Shaping a nanobody against a YafO toxin

The surface this nanobody covers on the YafO family toxin of Shewanella algae, part of a type II toxin-antitoxin system, is a patchwork of helices and loops, with aromatic rings and prolines among polar side chains. The structures and binding effects described here, however plausible, are only computed predictions.

Target: MAQATVTYEPGLEAHFEQHGFDLKQLTQDLVIYFSSNKQQRPPYLGKDAPFFRPDNVSEHEVHHIHMFVQGITDPQNWSGAYNPNKRTSDSYLVYTYGYFEESSYRVLGFVEKDAHQKCRTNQDGYRLVRDFMYAADKFRKSC

Starting nanobody: DVQLVESGGGLVQPGGSLRLSCAASESPLYIYVMAWYRQGPGEQRELVAVITSGGDTTYADSVKGRFTISRDNAKNMVYLLMSNLRPEDTAVYYCNRASYRPWGQGTQVTVSS

A model of the two together, with the target as the first chain:
């Protein structure tokens, strides 16, 4: 099975570091997560699902993972030991993968707070998710 | 930032046991997802055990049934009890807030006959 590669949209590396993440460790954890077909999930990652809104977002393979962000996420909501997809938060790591090279992953965004509201219907016409869609298209066409 | 100090490592024979300790200053550990990682010579740092703020635990397959993570909130400590140690468990062990900076210095565990 091919090992995943993980890259970041500009500015995100600094953004994760500003919130206290060790970027080297985060990247290694993501490589393992994706390379293991999501079977080896880091403890600060939870539910992993595609976006379903706005209409046509599914064509762009824009996905989000709920994150535990120290100092922001309510620790009482992060206890789904039996099913990591039950761990939910209002902080998202947004990603896509290559059209031809499906083991090539790109982190499109880090929405550290109020992610559900910021990605909602009617918030600037889904501006944030549409930005992710455009970034996903650019990355996916390149690989 | 939360400073973490690992201790309890040492030299032990195969089949032996050790208990590692993780102490923190300035913040209660029970509000965090806490984990033990280990890093062998020339290897990447790998996740070993996790304890959530709610007390749920998970383990890497390589240590299931041999290692136990626990927490003592009154002493503000997180522990890793390692039993039936093997040479491949030799590593520097780190206690951490699930991939957050800062990392401590770690504590060396060496399993050798």
């Amino acid at each position: 099975m091919a090992q995943a590669t993980v890259t970041y949209e500009p500015g995100l590396e600094a953004h994760f570091e500003q919130h206290g993440f060790d970027l080297k460790q985060l990247t290694q954890d993501l490589v393992i997560y994706f390379s293991s077909n999501k079977q080896q999930r880091p403890p600060y990652l939870g539910k992993d699902a595609p976006f379903f809104r706005p209409d046509n977002v599914s064509e762009h393979e824009v996905h989000h993972i709920h994150m535990f962000v120290q100092g922001i996420t309510d620790p009482q909501n992060w206890s789904g030991a039996y099913n990591p997809n039950k761990r939910t938060s209002d902080s998202y790591l947004v990603y896509t993968y290559g059209y031809f090279e499906e083991s090539s992953y790109r982190v499109l965004g880090f929405v550290e707070k109020d992610a559900h509201q910021k990605c909602r219907t009617n918030q600037d016409g889904y501006r944030l998710v549409r930005d992710f869609m455009y970034a996903a298209d650019k990355f996916r066409k390149s690989c | 930032d939360v400073q973490l100090v690992e201790s309890g490592g040492g030299l032990v024979q195969p089949g032996g046991s050790l208990r590692l300790s993780c102490a923190a200053s300035e913040s209660p550990l029970y509000i965090y997802v806490m984990a033990w990682y280990r890093q062998g010579p020339g290897e990447q740092r790998e996740l070993v055990a996790v304890i959530t703020s709610g007390g749920d635990t998970t383990y890497a397959d390589s240590v299931k049934g041999r290692f136990t993570i626990s927490r003592d909130n009154a002493k503000n400590m997180v522990y890793l009890l390692m039993s039936n140690l093997r040479p491949e468990d030799t590593a520097v062990y780190y206690c951490n807030r699930a991939s957050y900076r800062p990392w401590g210095q770690g504590t060396q565990v060496t399993v050798s006959s």

Both chains are numbered sequentially, without antibody numbering conventions. Each round mutates the nanobody and compares it with the baseline, the best design so far. The starting design is the first baseline, and it has no reliable modelled pose.

1. Is predicted binding preserved with S99A and Y100K in CDR3? Result: preserved and improved. A pose emerges, with A99 making a backbone hydrogen bond to target D22 and resting against target L26 and Y44, while K100 lies on target G20 and F21. A small methyl group and a flexible chain may settle here more easily than serine and a rigid ring. Both mutations enter the baseline.

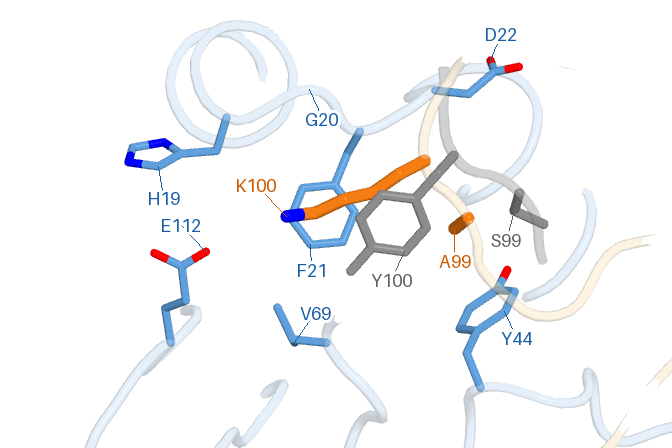
Y100K and S99A near target G20, F21, D22 and Y44, with old side chains gray, new ones orange and target residues blue. Throughout, dashed lines are the polar contacts of just the one model drawn; only those that persist from model to model count as bonds in the text.

2. Is binding gained or reduced with A99G and K100Y in CDR3? Result: sharply reduced, in the prediction. The pose dissolves, and with it the contacts just made. Glycine loosens the backbone, and tyrosine restores the ring of the starting design, so either could be responsible.

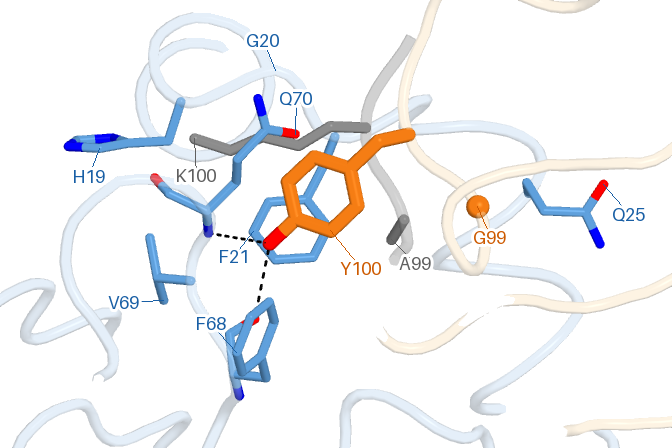
K100Y and A99G near target G20, F21, Q25 and F68.

3. Suppose someone swaps in G54Q in CDR2 and R101S in CDR3. Would that be an upgrade? Result: no, a predicted wash. Q54 only grazes target Y82, as glycine does. S101 gives up arginine's hydrogen bonds to the backbone of target G20 and F21, and A99 trades its backbone partner, target D22, for F68. The new contacts may offset the lost ones, and the baseline stands.

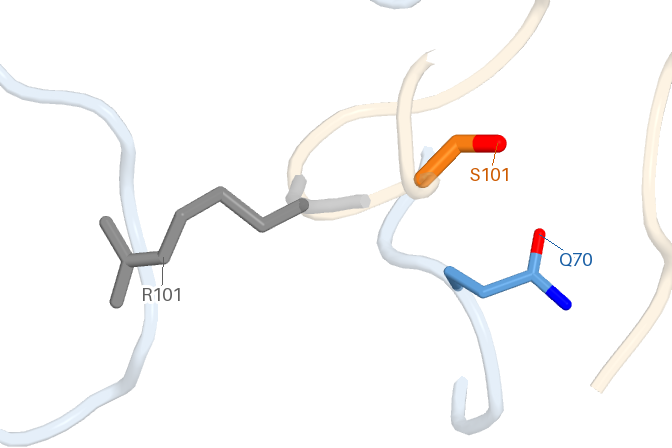
R101S near target Q70, with the old binder laid onto the new pose.

4. Is binding preserved in the CDR2 variant S53T, D56S? Result: no, it is predicted to fall steeply. In the baseline, S53 hydrogen-bonds to the backbone of target S79 and D56 leans on target Y82; the variant has no dependable pose. Threonine keeps the hydroxyl, but its methyl may crowd a close fit, or the shorter S56 may lose its support.

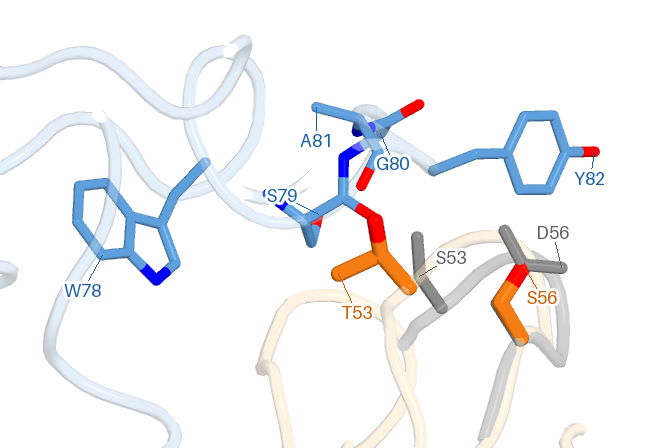
S53T and D56S near target S79, G80 and Y82, with the variant laid onto the earlier design's pose.

5. Is binding gained or reduced with Y59S in CDR2 and R101N in CDR3? Result: greatly reduced, as modelled. No credible pose remains. Y59 only brushes target Q40, whereas R101 engages target G20, F21 and D22. Yet serine at 101 is tolerated in round 3, so losing arginine is not a sufficient explanation.

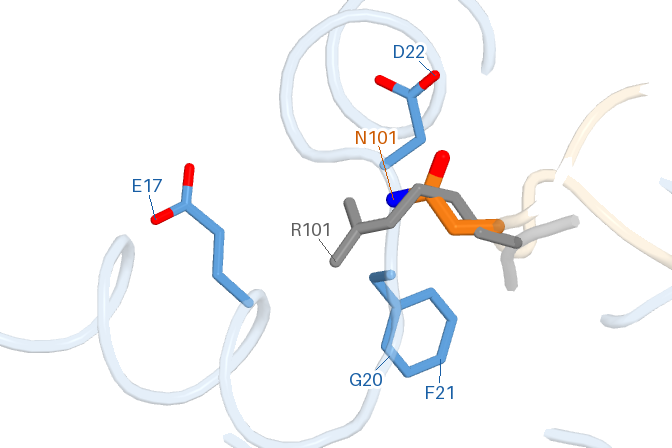
R101N near target E17, G20, F21 and D22.

6. Would V33Y in CDR1 and G54Y in CDR2 be an upgrade? Result: no, a large predicted downgrade. The binder finds no settled position. V33 nestles against target P43, W78 and R87, where a tyrosine ring plausibly lacks room, though the second ring, replacing a glycine near target Y82, may contribute.

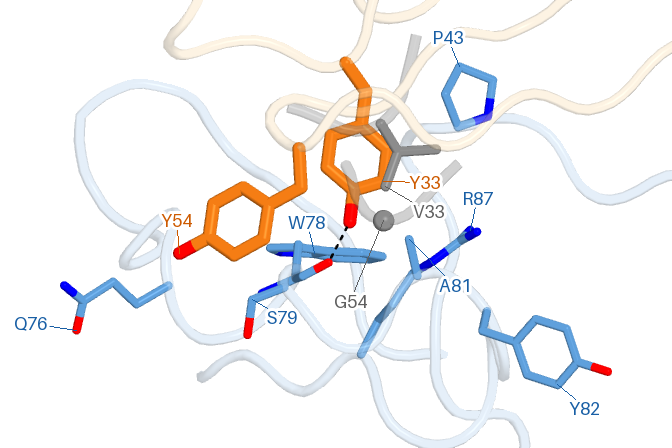
V33Y and G54Y near target P43, W78, Y82 and R87.

7. Is binding preserved with R97F and A99Y in CDR3? Result: no, the prediction is weaker. F97 replaces a hydrogen bond to target Q70 with packing against it and F68. Y99 keeps the backbone bond to target D22 and presses on F21, Y44 and M67. Meanwhile V33 loses target W78 and K100 loses G20, suggesting that the rings displace their neighbours.

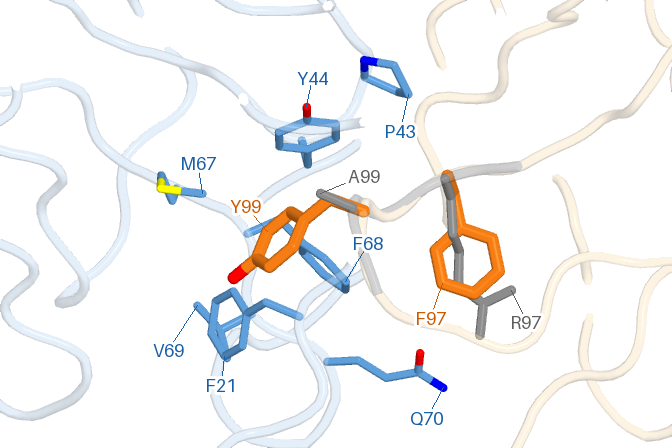
A99Y and R97F near target F21, Y44, M67, F68 and Q70.

8. Is binding gained or reduced with I31L in CDR1 and G55Y in CDR2? Result: neither; predicted binding is about unchanged. Leucine, like isoleucine, rests on target P75 and bonds through its backbone to S79. Position 55 makes no lasting contact with either side chain. R97 loses its bond to target Q70 at no evident cost, and neither mutation is kept.

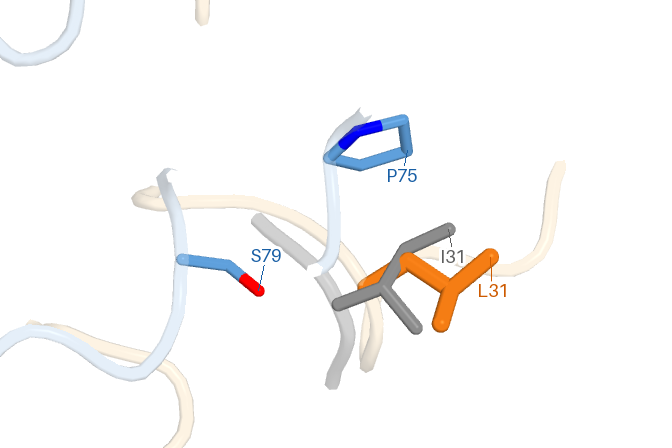
I31L near target P75 and S79.

9. Suppose we try G54I in CDR2 and K100L in CDR3. Is that an upgrade? Result: yes, a predicted upgrade. I54 packs against target Y82, which glycine hardly reaches. L100 exchanges lysine's contact with target G20 for Q25, L26 and Y44, while keeping F21. Covering these largely nonpolar surfaces probably outweighs the loss of R45's salt bridge to target D22 and R97's bond to Q70. The pair joins the baseline.

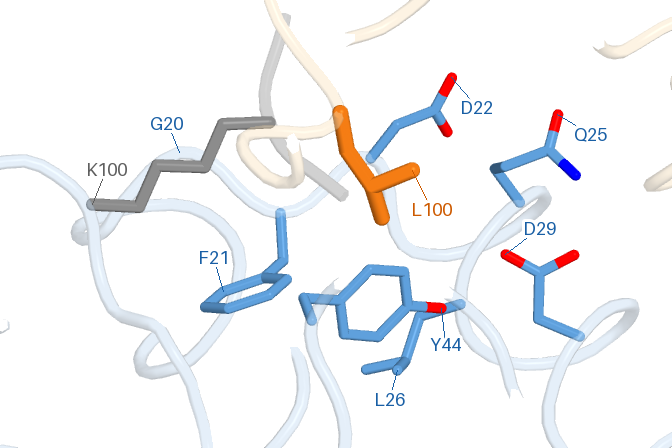
K100L near target F21, Q25, L26 and Y44.

10. Is binding preserved with V33Y in CDR1 and A99P in CDR3? Result: no, computed binding drops heavily. V33 sits against target P43, W78 and S79, and A99 now against Q70, but the variant has no convincing pose. This second failure with Y33 strengthens the case for crowding, although proline also constrains the loop and removes a backbone hydrogen-bond donor.

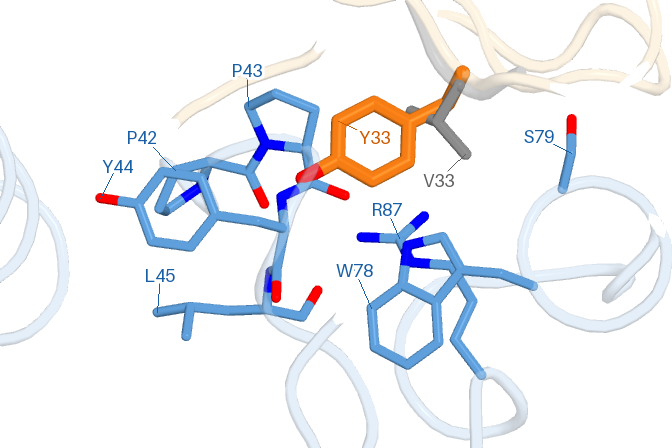
V33Y near target P43, W78, S79 and R87, with the variant laid onto the earlier design's pose.

11. Is binding gained or reduced with T52I in CDR2 and R97L in CDR3? Result: much reduced, by prediction. I52 packs on target R87, which threonine only skims, and L97 stays as marginal to target Q70 as arginine is. Elsewhere some contacts form, while I31, V33 and framework Y37 lose target Q76, S79 and D29, respectively. These shifts do not clearly explain so large a drop.

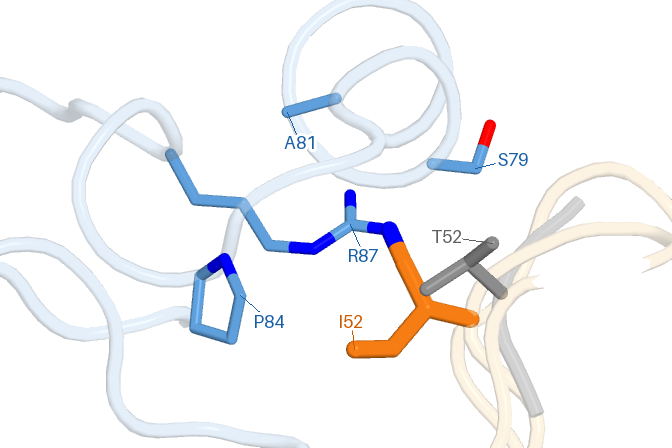
T52I near target S79, A81 and R87.

12. Would swapping in V33I in CDR1 and A98G in CDR3 be an upgrade? Result: yes, binding is predicted to improve. I33 keeps valine's contacts with target P43, W78 and S79 and adds R87. G98 gives up alanine's packing on target P43 and F68. L100 leaves target Q25 and L26, but R45 and A99 recover their bonds to D22, and R97 its bond to Q70. An extra carbon may fill the space at 33 while glycine lets CDR3 resettle. Both are carried forward.

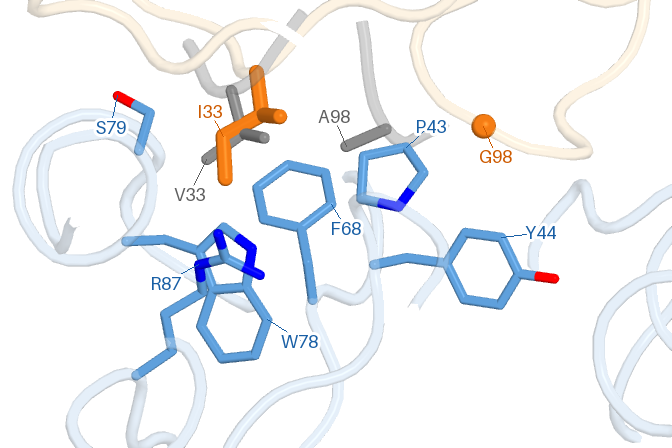
V33I and A98G near target P43, F68, W78 and R87.

13. Is binding preserved in the CDR2 variant T52I, S53K? Result: no, modelled binding is reduced. Position 52 makes only glancing contact either way. S53, however, hydrogen-bonds to target S79 and the backbone of G80, and lysine loses that network. A short hydroxyl side chain seems better suited to such a close approach.

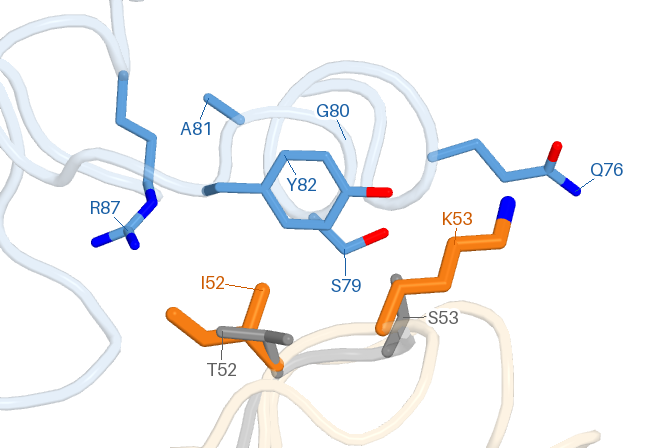
S53K and T52I near target S79, G80, Y82 and R87.

14. Is binding gained or reduced with T52Q in CDR2 and L100N in CDR3? Result: reduced, in the model. Q52 gains a hydrogen bond to target R87 and R101 a salt bridge to E17, but S53 loses its backbone pairing with S79. N100 scarcely reaches target G20 and F21, which leucine covers. The added polar bonds apparently cannot repay these losses.

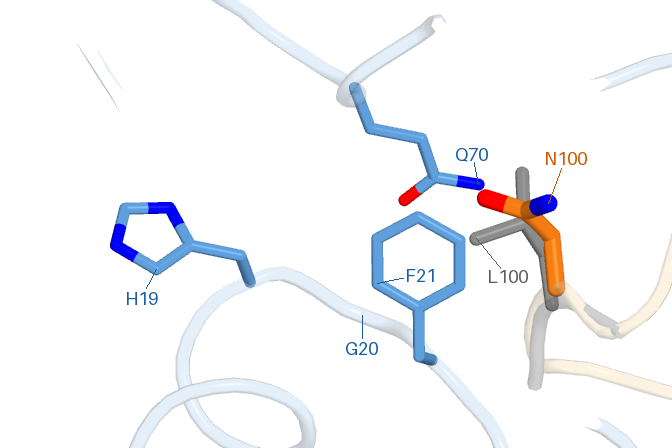
L100N near target G20, F21 and Q70.

15. Suppose someone introduces I31L in CDR1 and R101L in CDR3. Would that be an upgrade? Result: no, a severe predicted downgrade. L31 keeps target Q76 and S79 but loses P75. L101 keeps the backbone bond to target G20, yet puts a nonpolar group against D22 where arginine forms a salt bridge. Since I31L is tolerated in round 8, suspicion falls on L101, though the baseline has since changed.

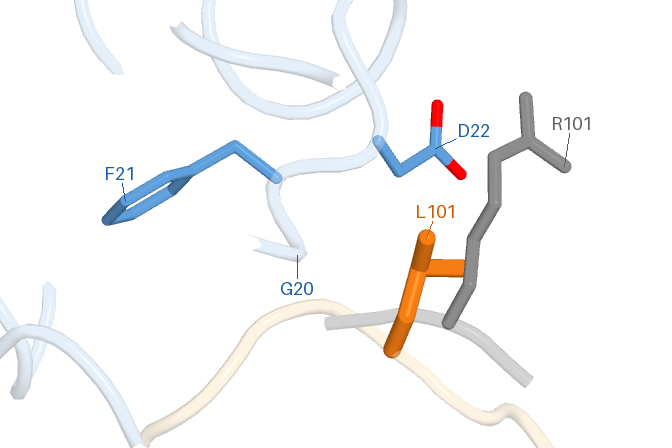
R101L near target G20, F21 and D22.

16. Is binding preserved with I31F in CDR1 and D56Y in CDR2? Result: yes, essentially preserved, as predicted. F31 matches isoleucine's contacts with target P75, Q76 and S79, and Y56 rests on target Y82 as aspartate does. S53 loses its backbone pairing with target S79. The rings fit without evident benefit, so the baseline stays.

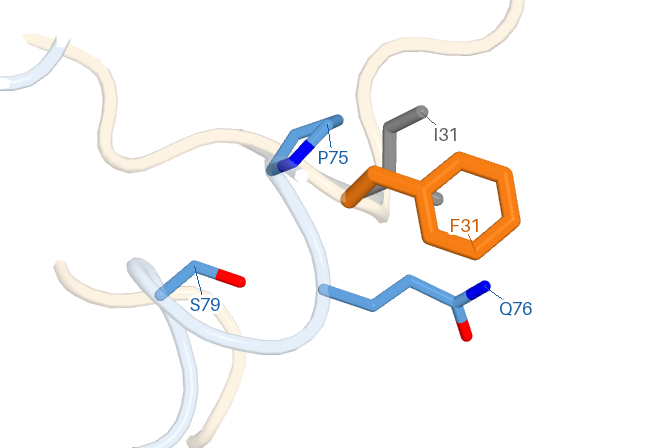
I31F near target P75, Q76 and S79.

The best design comes from round 12 and carries V33I, G54I, A98G, S99A and Y100L. Its predicted binding far exceeds the starting design's, although the modelled interface is only moderately certain.

Final nanobody: DVQLVESGGGLVQPGGSLRLSCAASESPLYIYIMAWYRQGPGEQRELVAVITSIGDTTYADSVKGRFTISRDNAKNMVYLLMSNLRPEDTAVYYCNRGALRPWGQGTQVTVSS

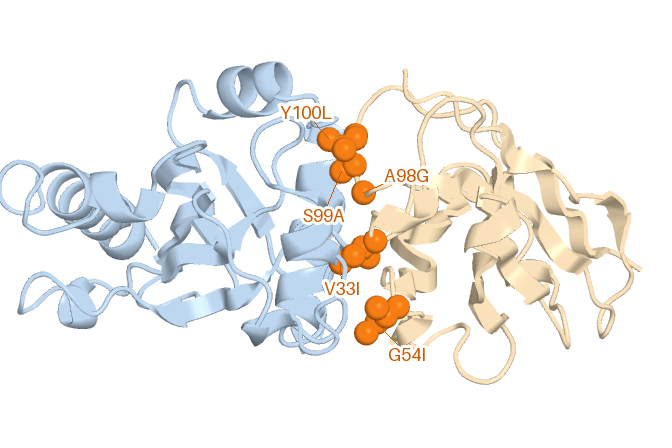
The final complex, target pale blue and binder pale orange, with side chains that differ from the start as orange spheres.

What does this target want from a binder? Because mutations come in pairs, single-position preferences remain inferences. The predictions favor medium aliphatic side chains at binder position 33, against target P43 and W78; at 54, beside target G80 and Y82; and at 100, over target G20 and F21. They favor small residues where the chains approach closely: S53 bonding to target S79 and G80, and G98 followed by A99, whose backbone pairs with target D22.

Around target D22, the favored partners are the binder's R101 and R45, which form salt bridges, and W103, which donates a hydrogen bond. Binder Y37 bonds to target D29, and R97 to Q70. Position 31 accepts several hydrophobic side chains against target P75 and Q76, and 56 can accept a ring. The predictions argue against tyrosine at 33 or 100, leucine at 101, larger residues at 52 or 53, and nonpolar replacements for R97.